Student: The target is the DNA repair protein RadC from Sphingomonas: MDYLTFDLRSETNETFRSLYLNARHELLAQDTTAKGTIDAAPFLPREIIGRALEIGATAIIVAHNHPSGDPSPSARDLECTRLLARLCHDLDISFLDHVIVGRGSFVSLRREGALE

The starting minibinder is: GEEEEEEDREDDPENIDAAMEFVELVNYYYEAYKRSGGSDETLAAIAEALSPQFDEFDDTDLNLAYILAHIFFGDDVARFFLRLVREHRRLRR

Tutor: Every structure and outcome here is computed, with nothing measured in an assay.

Student: What happens when the binder's Ile16, in helix 1, changes to Leu?

Tutor: Predicted affinity decreases. Ile16 rests against the target's Leu96 and Arg110, and with Leu the complex cannot be reliably modelled. Both side chains are equally large and nonpolar, so shape may matter.

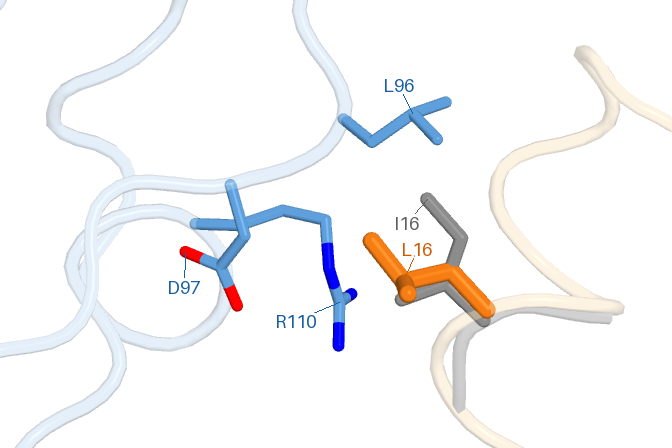
Ile16 to Leu, overlaid on the earlier pose near target Leu96 and Arg110, with the old side chain gray, the new orange and target residues blue. Each close-up shows one of several predicted models, with close polar atoms joined by dashes; the text goes by what most predictions agree on, which may be fewer bonds.

Student: And Glu24 to Tyr, along the same helix?

Tutor: That is computed to be unfavorable. Glu24 forms a salt bridge with the target's Arg111, which neutral Tyr cannot replace, and the binder's placement becomes uncertain.

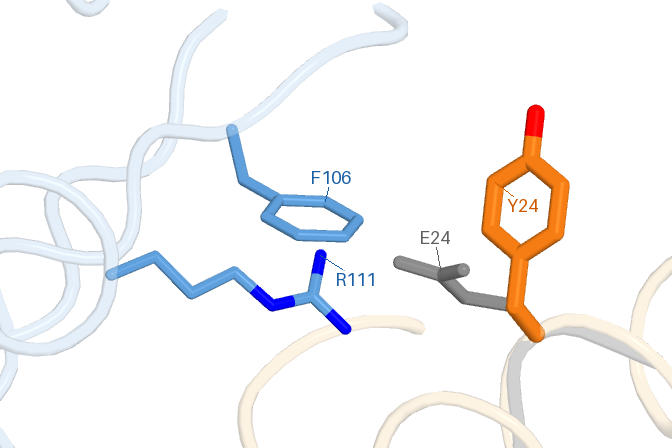
Glu24 to Tyr, overlaid on the earlier pose by target Phe106 and Arg111.

Student: What about Asn63 to Phe, in helix 3?

Tutor: It is predicted to impair binding. Asn63 hydrogen-bonds to the backbone of target Arg24 and leans on His25. A Phe ring cannot make that bond, which may be why no dependable arrangement emerges.

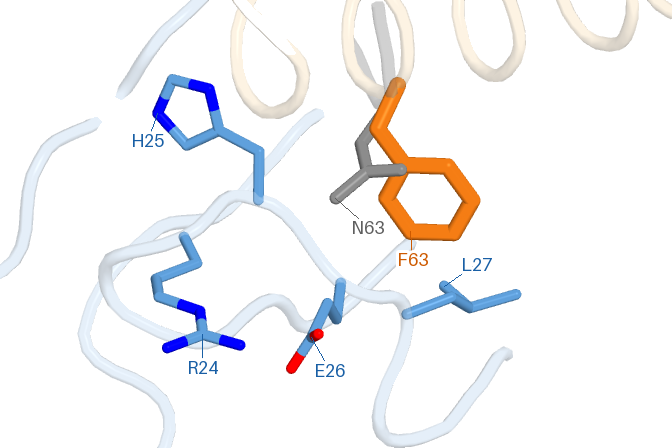
Asn63 to Phe, overlaid on the earlier pose by target Arg24 and His25.

Student: Back in helix 1, how does Glu21 to Asn fare?

Tutor: Predicted affinity falls, and the docking becomes unclear. Glu21 has no consistent partner on the target, so the contacts leave this unexplained.

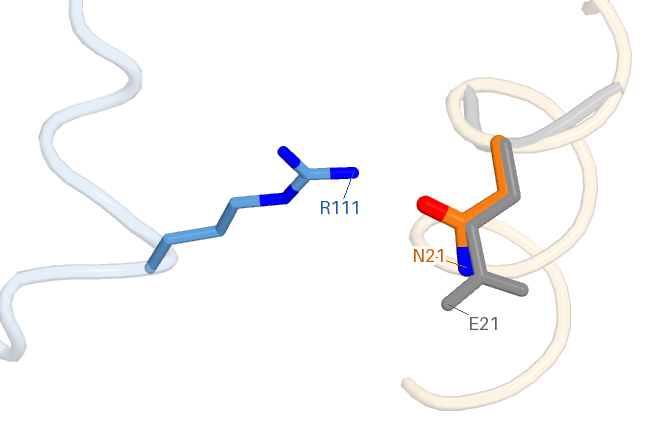
Glu21 to Asn, overlaid on the earlier pose near target Arg111.

Student: What does Phe73 to Gln do, in helix 3?

Tutor: Predicted affinity is about the same, so Phe stays. The backbone hydrogen bond to target Arg9 survives. Gln gives up the ring's contact with target Phe106 but adds a side-chain hydrogen bond to Arg9, perhaps an even trade.

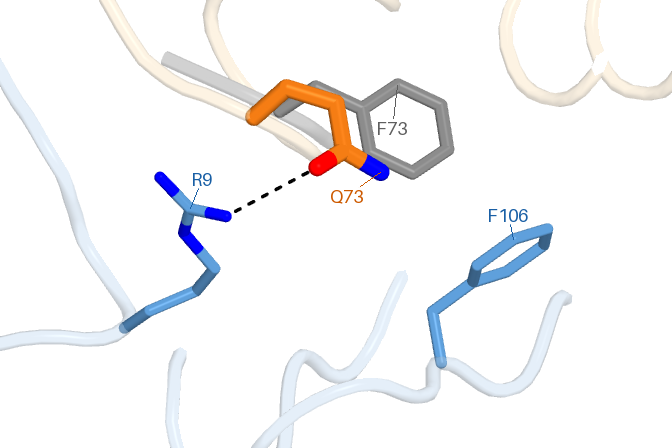
Phe73 to Gln, with target Arg9 and Phe106.

Student: Suppose a round combines Ile16 to Met with Thr60 to Ala, in helix 3?

Tutor: Predicted binding hardly changes, and neither is kept. Flexible Met still meets the target's Leu96 and Arg110 and also reaches Asp97. Ala60 still touches target Arg24, but replaces Thr's packing against His25 with a backbone hydrogen bond.

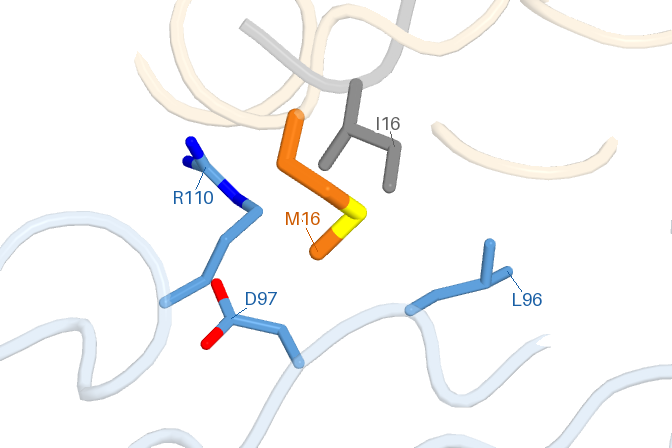
Ile16 to Met, with target Leu96, Asp97 and Arg110.

Student: And Asp12 to Gly, in the loop before helix 1?

Tutor: A predicted loss, with no trustworthy model of the complex. Asp12 makes no lasting target contact. Gly might loosen the loop, but that is conjecture.

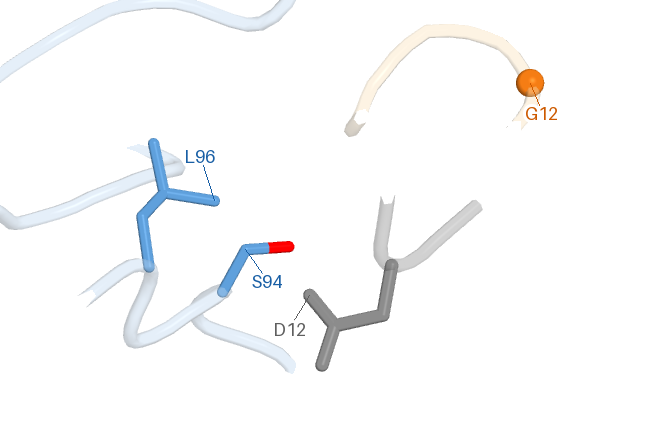
Asp12 to Gly, overlaid on the earlier pose near target Ser94 and Leu96.

Student: How about Pro13 to Phe with Glu24 to Val, both in helix 1?

Tutor: The pair is computed to be unfavorable. Pro13 has no regular target partner, while Val24 removes the charge that pairs with target Arg111. The binding geometry is unresolved, and either substitution could be responsible.

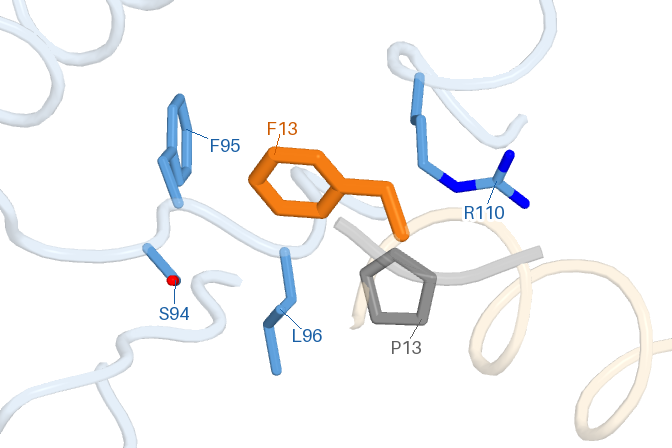
Pro13 to Phe, overlaid on the earlier pose near target Leu96 and Arg110.

Student: What of Leu64 to Tyr with Ile67 to Met, in helix 3?

Tutor: Predicted affinity decreases. Leu64 lies against the target's His25 and Ile67 against its Leu21. Bulkier or longer side chains may fit poorly here, but the variant has no reliable placement to show that.

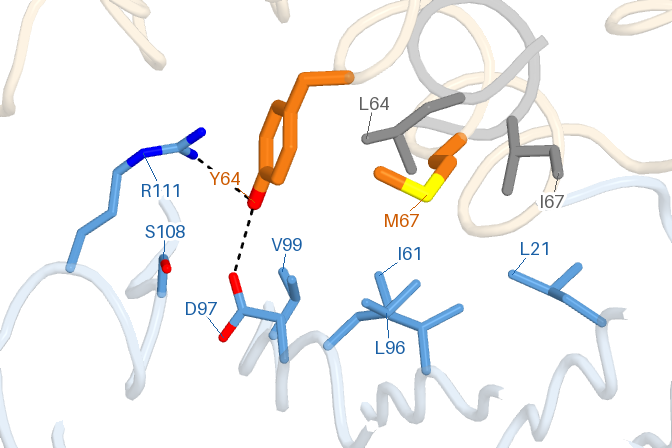
Leu64 to Tyr and Ile67 to Met, with target Leu21, Ile61 and Val99.

Student: And His70 to Thr, in helix 3, with Asp75 to Pro, in helix 4?

Tutor: Predicted affinity rises sharply, making this the best design so far. His70 touches target Leu4, whereas the smaller Thr touches both Leu4 and Phe6. Position 75 moves from target Tyr3 to Thr5 and Asp7. The binder's Tyr66 also gains contact with Leu4, and its Ile71 with target Ala63.

Thr's methyl group may suit these nonpolar neighbors, while Pro removes a negative charge near Asp7 and could steady the start of its helix. The credit cannot be divided between them.

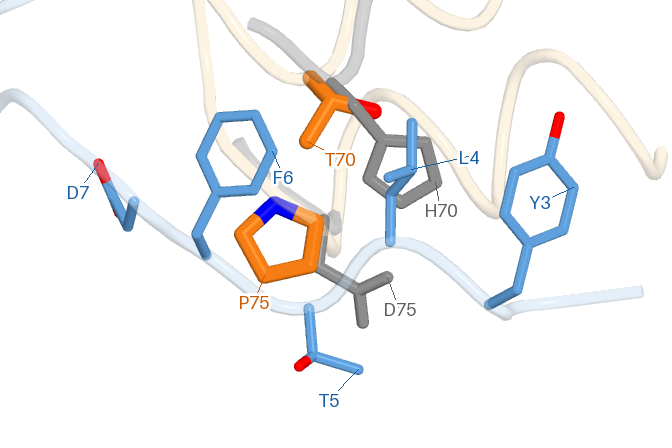
His70 to Thr and Asp75 to Pro, with target Tyr3 through Asp7.

Student: On that background, what does Leu68 to Tyr do in helix 3?

Tutor: Predicted affinity increases, so Tyr68 joins the best design so far. Leu only grazes target Ile61. Tyr lies against the target's Asp97 and Val99 and hydrogen-bonds to Asp97, so a ring with a polar tip seems to suit this mixed surface. Elsewhere, the binder's Met20 gains target Arg110, while Tyr66 loses target Tyr3.

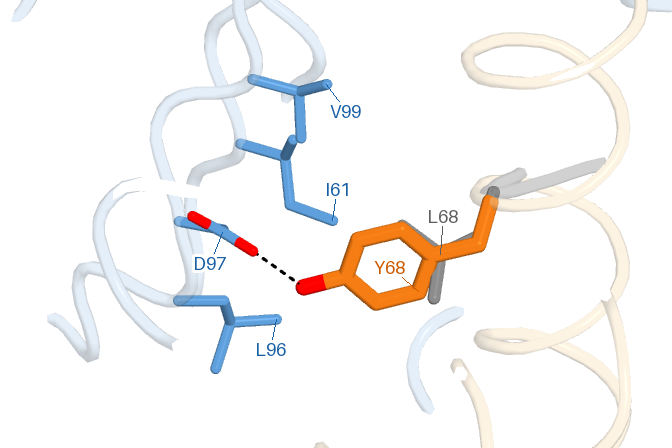
Leu68 to Tyr, with target Ile61, Asp97 and Val99.

Student: What about Pro13 to Asp?

Tutor: Predicted binding is essentially unchanged, and Pro remains. Pro only brushes target Arg110, whereas Asp forms a salt bridge with it, as does the binder's Asp17. However, Met20 loses Arg110 and Glu24 loses its bridge to target Arg111, so the changes may cancel.

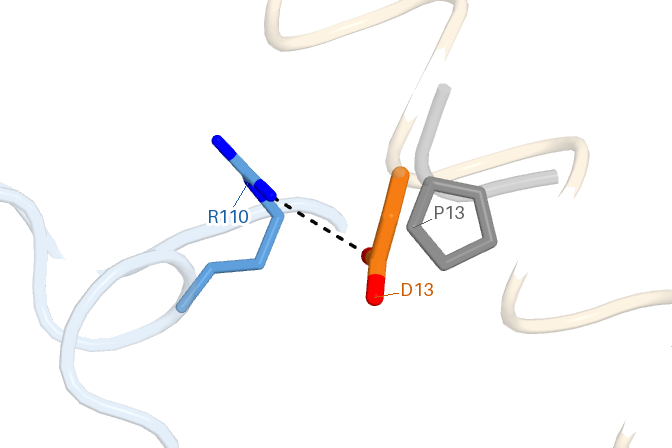
Pro13 to Asp, with target Arg110.

Student: And Met20 to Phe, in helix 1?

Tutor: This is predicted to impair binding. Met fits against the target's Ser108, Arg110 and Arg111, and Phe lets go of Arg110. The binder's Asp17 now pairs with Arg111, but Glu24 loses both that bridge and target Phe106, and Leu64 leaves target His25. The rigid ring probably disturbs a fit that a pliable chain allows.

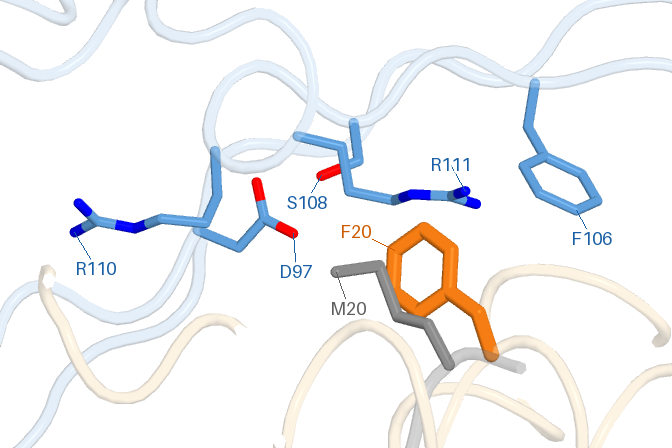
Met20 to Phe, with target Ser108, Arg110 and Arg111.

Student: How does Glu24 to Asp turn out?

Tutor: Predicted affinity falls, although the charge is preserved. Glu lies along target Phe106 and bridges to Arg111. Asp, one carbon shorter, scarcely meets Phe106 and makes no bridge, and the binder's Met20 loses target Arg110. Reach appears to matter as well as charge.

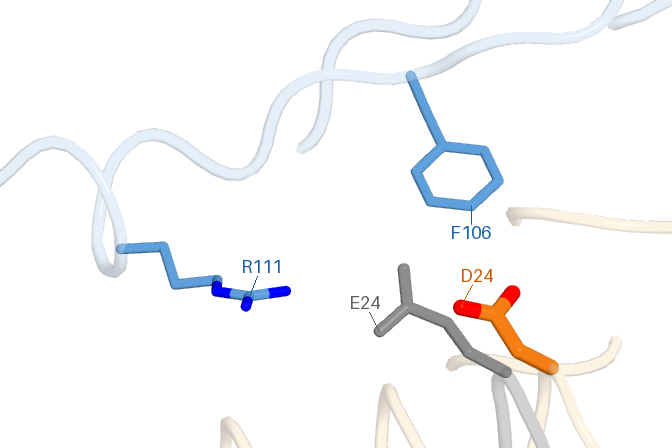
Glu24 to Asp, with target Phe106 and Arg111.

Student: What happens with Ile67 to Leu and Phe73 to Asp together?

Tutor: A large predicted loss. Leu67 keeps target Leu21 but loses Ile61. Asp73 keeps the backbone bond to target Arg9 but loses Phe106, without the extra bond Gln makes. The binder's Ile71 trades target Phe6 for Leu19, while Met20 loses Arg110 and Glu24 loses Phe106. Poorer nonpolar packing is a plausible cause, though neither substitution is tested alone.

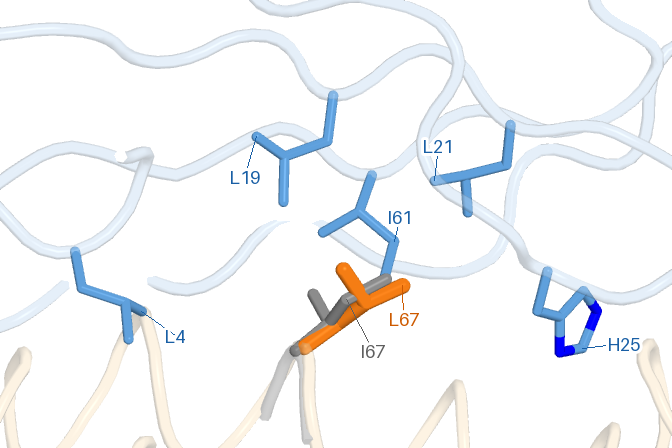
Ile67 to Leu, with target Leu21 and Ile61.

Student: And Ile16 to Val with Met20 to Phe?

Tutor: Predicted affinity decreases. Val touches target Arg110 just as Ile does, while Phe20 exchanges Arg110 for target Phe106. Again the binder's Asp17 replaces Glu24 at Arg111, and Leu64 leaves His25. This resembles Phe20 alone, which suggests the ring is the main cause.

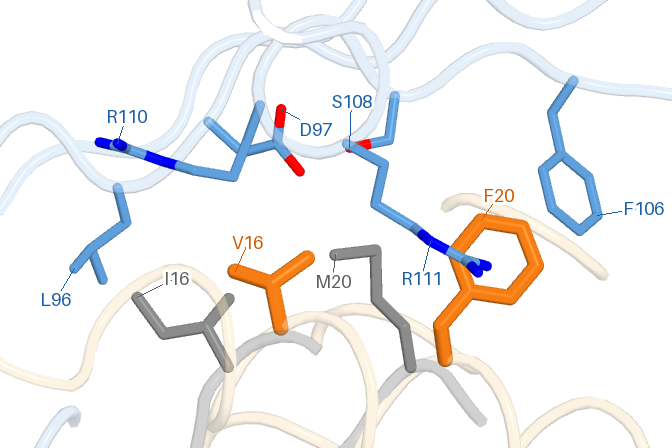
Ile16 to Val and Met20 to Phe, with target Phe106, Arg110 and Arg111.

Student: What does Glu10 to Val do, in the loop before helix 1?

Tutor: Predicted affinity stays level, so Glu is retained. Glu10 has no stable target contact. Val10 makes a backbone hydrogen bond to target His25, and the binder's Asp11 meets target Ser94, but these bring no evident predicted benefit.

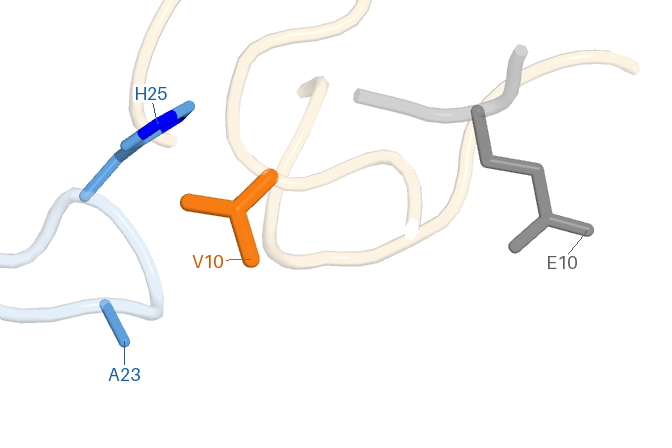
Glu10 to Val near target Ala23 and His25, with the old binder overlaid on the new pose.

Student: Which design is best overall?

Tutor: The one carrying Leu68 to Tyr, His70 to Thr and Asp75 to Pro, a large predicted gain over the start with a confidently modelled interface. Its sequence is: GEEEEEEDREDDPENIDAAMEFVELVNYYYEAYKRSGGSDETLAAIAEALSPQFDEFDDTDLNLAYIYATIFFGPDVARFFLRLVREHRRLRR

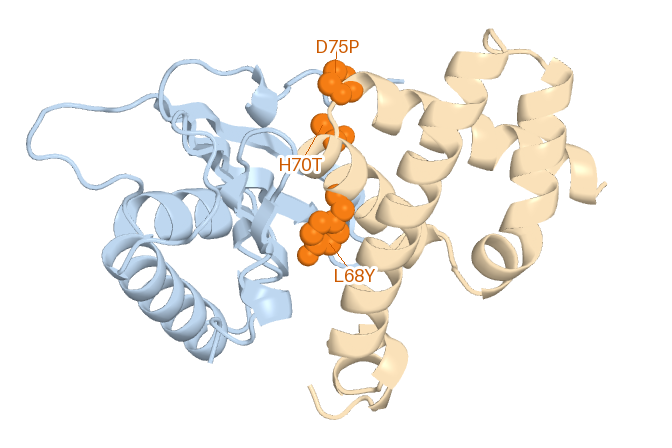
The final complex, with the target pale blue, the binder pale orange and side chains that differ from the start as orange spheres.

Student: So what does this target want from a binder?

Tutor: The predictions favor a largely nonpolar helix 3 against the target's strands, with Ile67, Ile71 and Phe72 covering its Leu21, Ile61, Ala63, Val99 and Phe106. Position 68 favors a ring that can hydrogen-bond to target Asp97. Compact Thr70 and Pro75, as a pair, suit the target's Leu4 to Asp7 loop. Binder Asn63 supplies a hydrogen bond to target Arg24's backbone, with Leu64 against His25, while position 73 bonds to target Arg9 through its backbone and accepts Phe or Gln.

In helix 1, they favor Ile16 against target Arg110, flexible Met20, and Glu24, an acid long enough to reach target Arg111. They argue against Leu16, Phe20, Phe63, a shorter or uncharged residue at 24, and the pairings of Tyr64 with Met67 and Leu67 with Asp73. Asp12 and Glu21 are also best left in place, despite having no steady target contact in the starting model.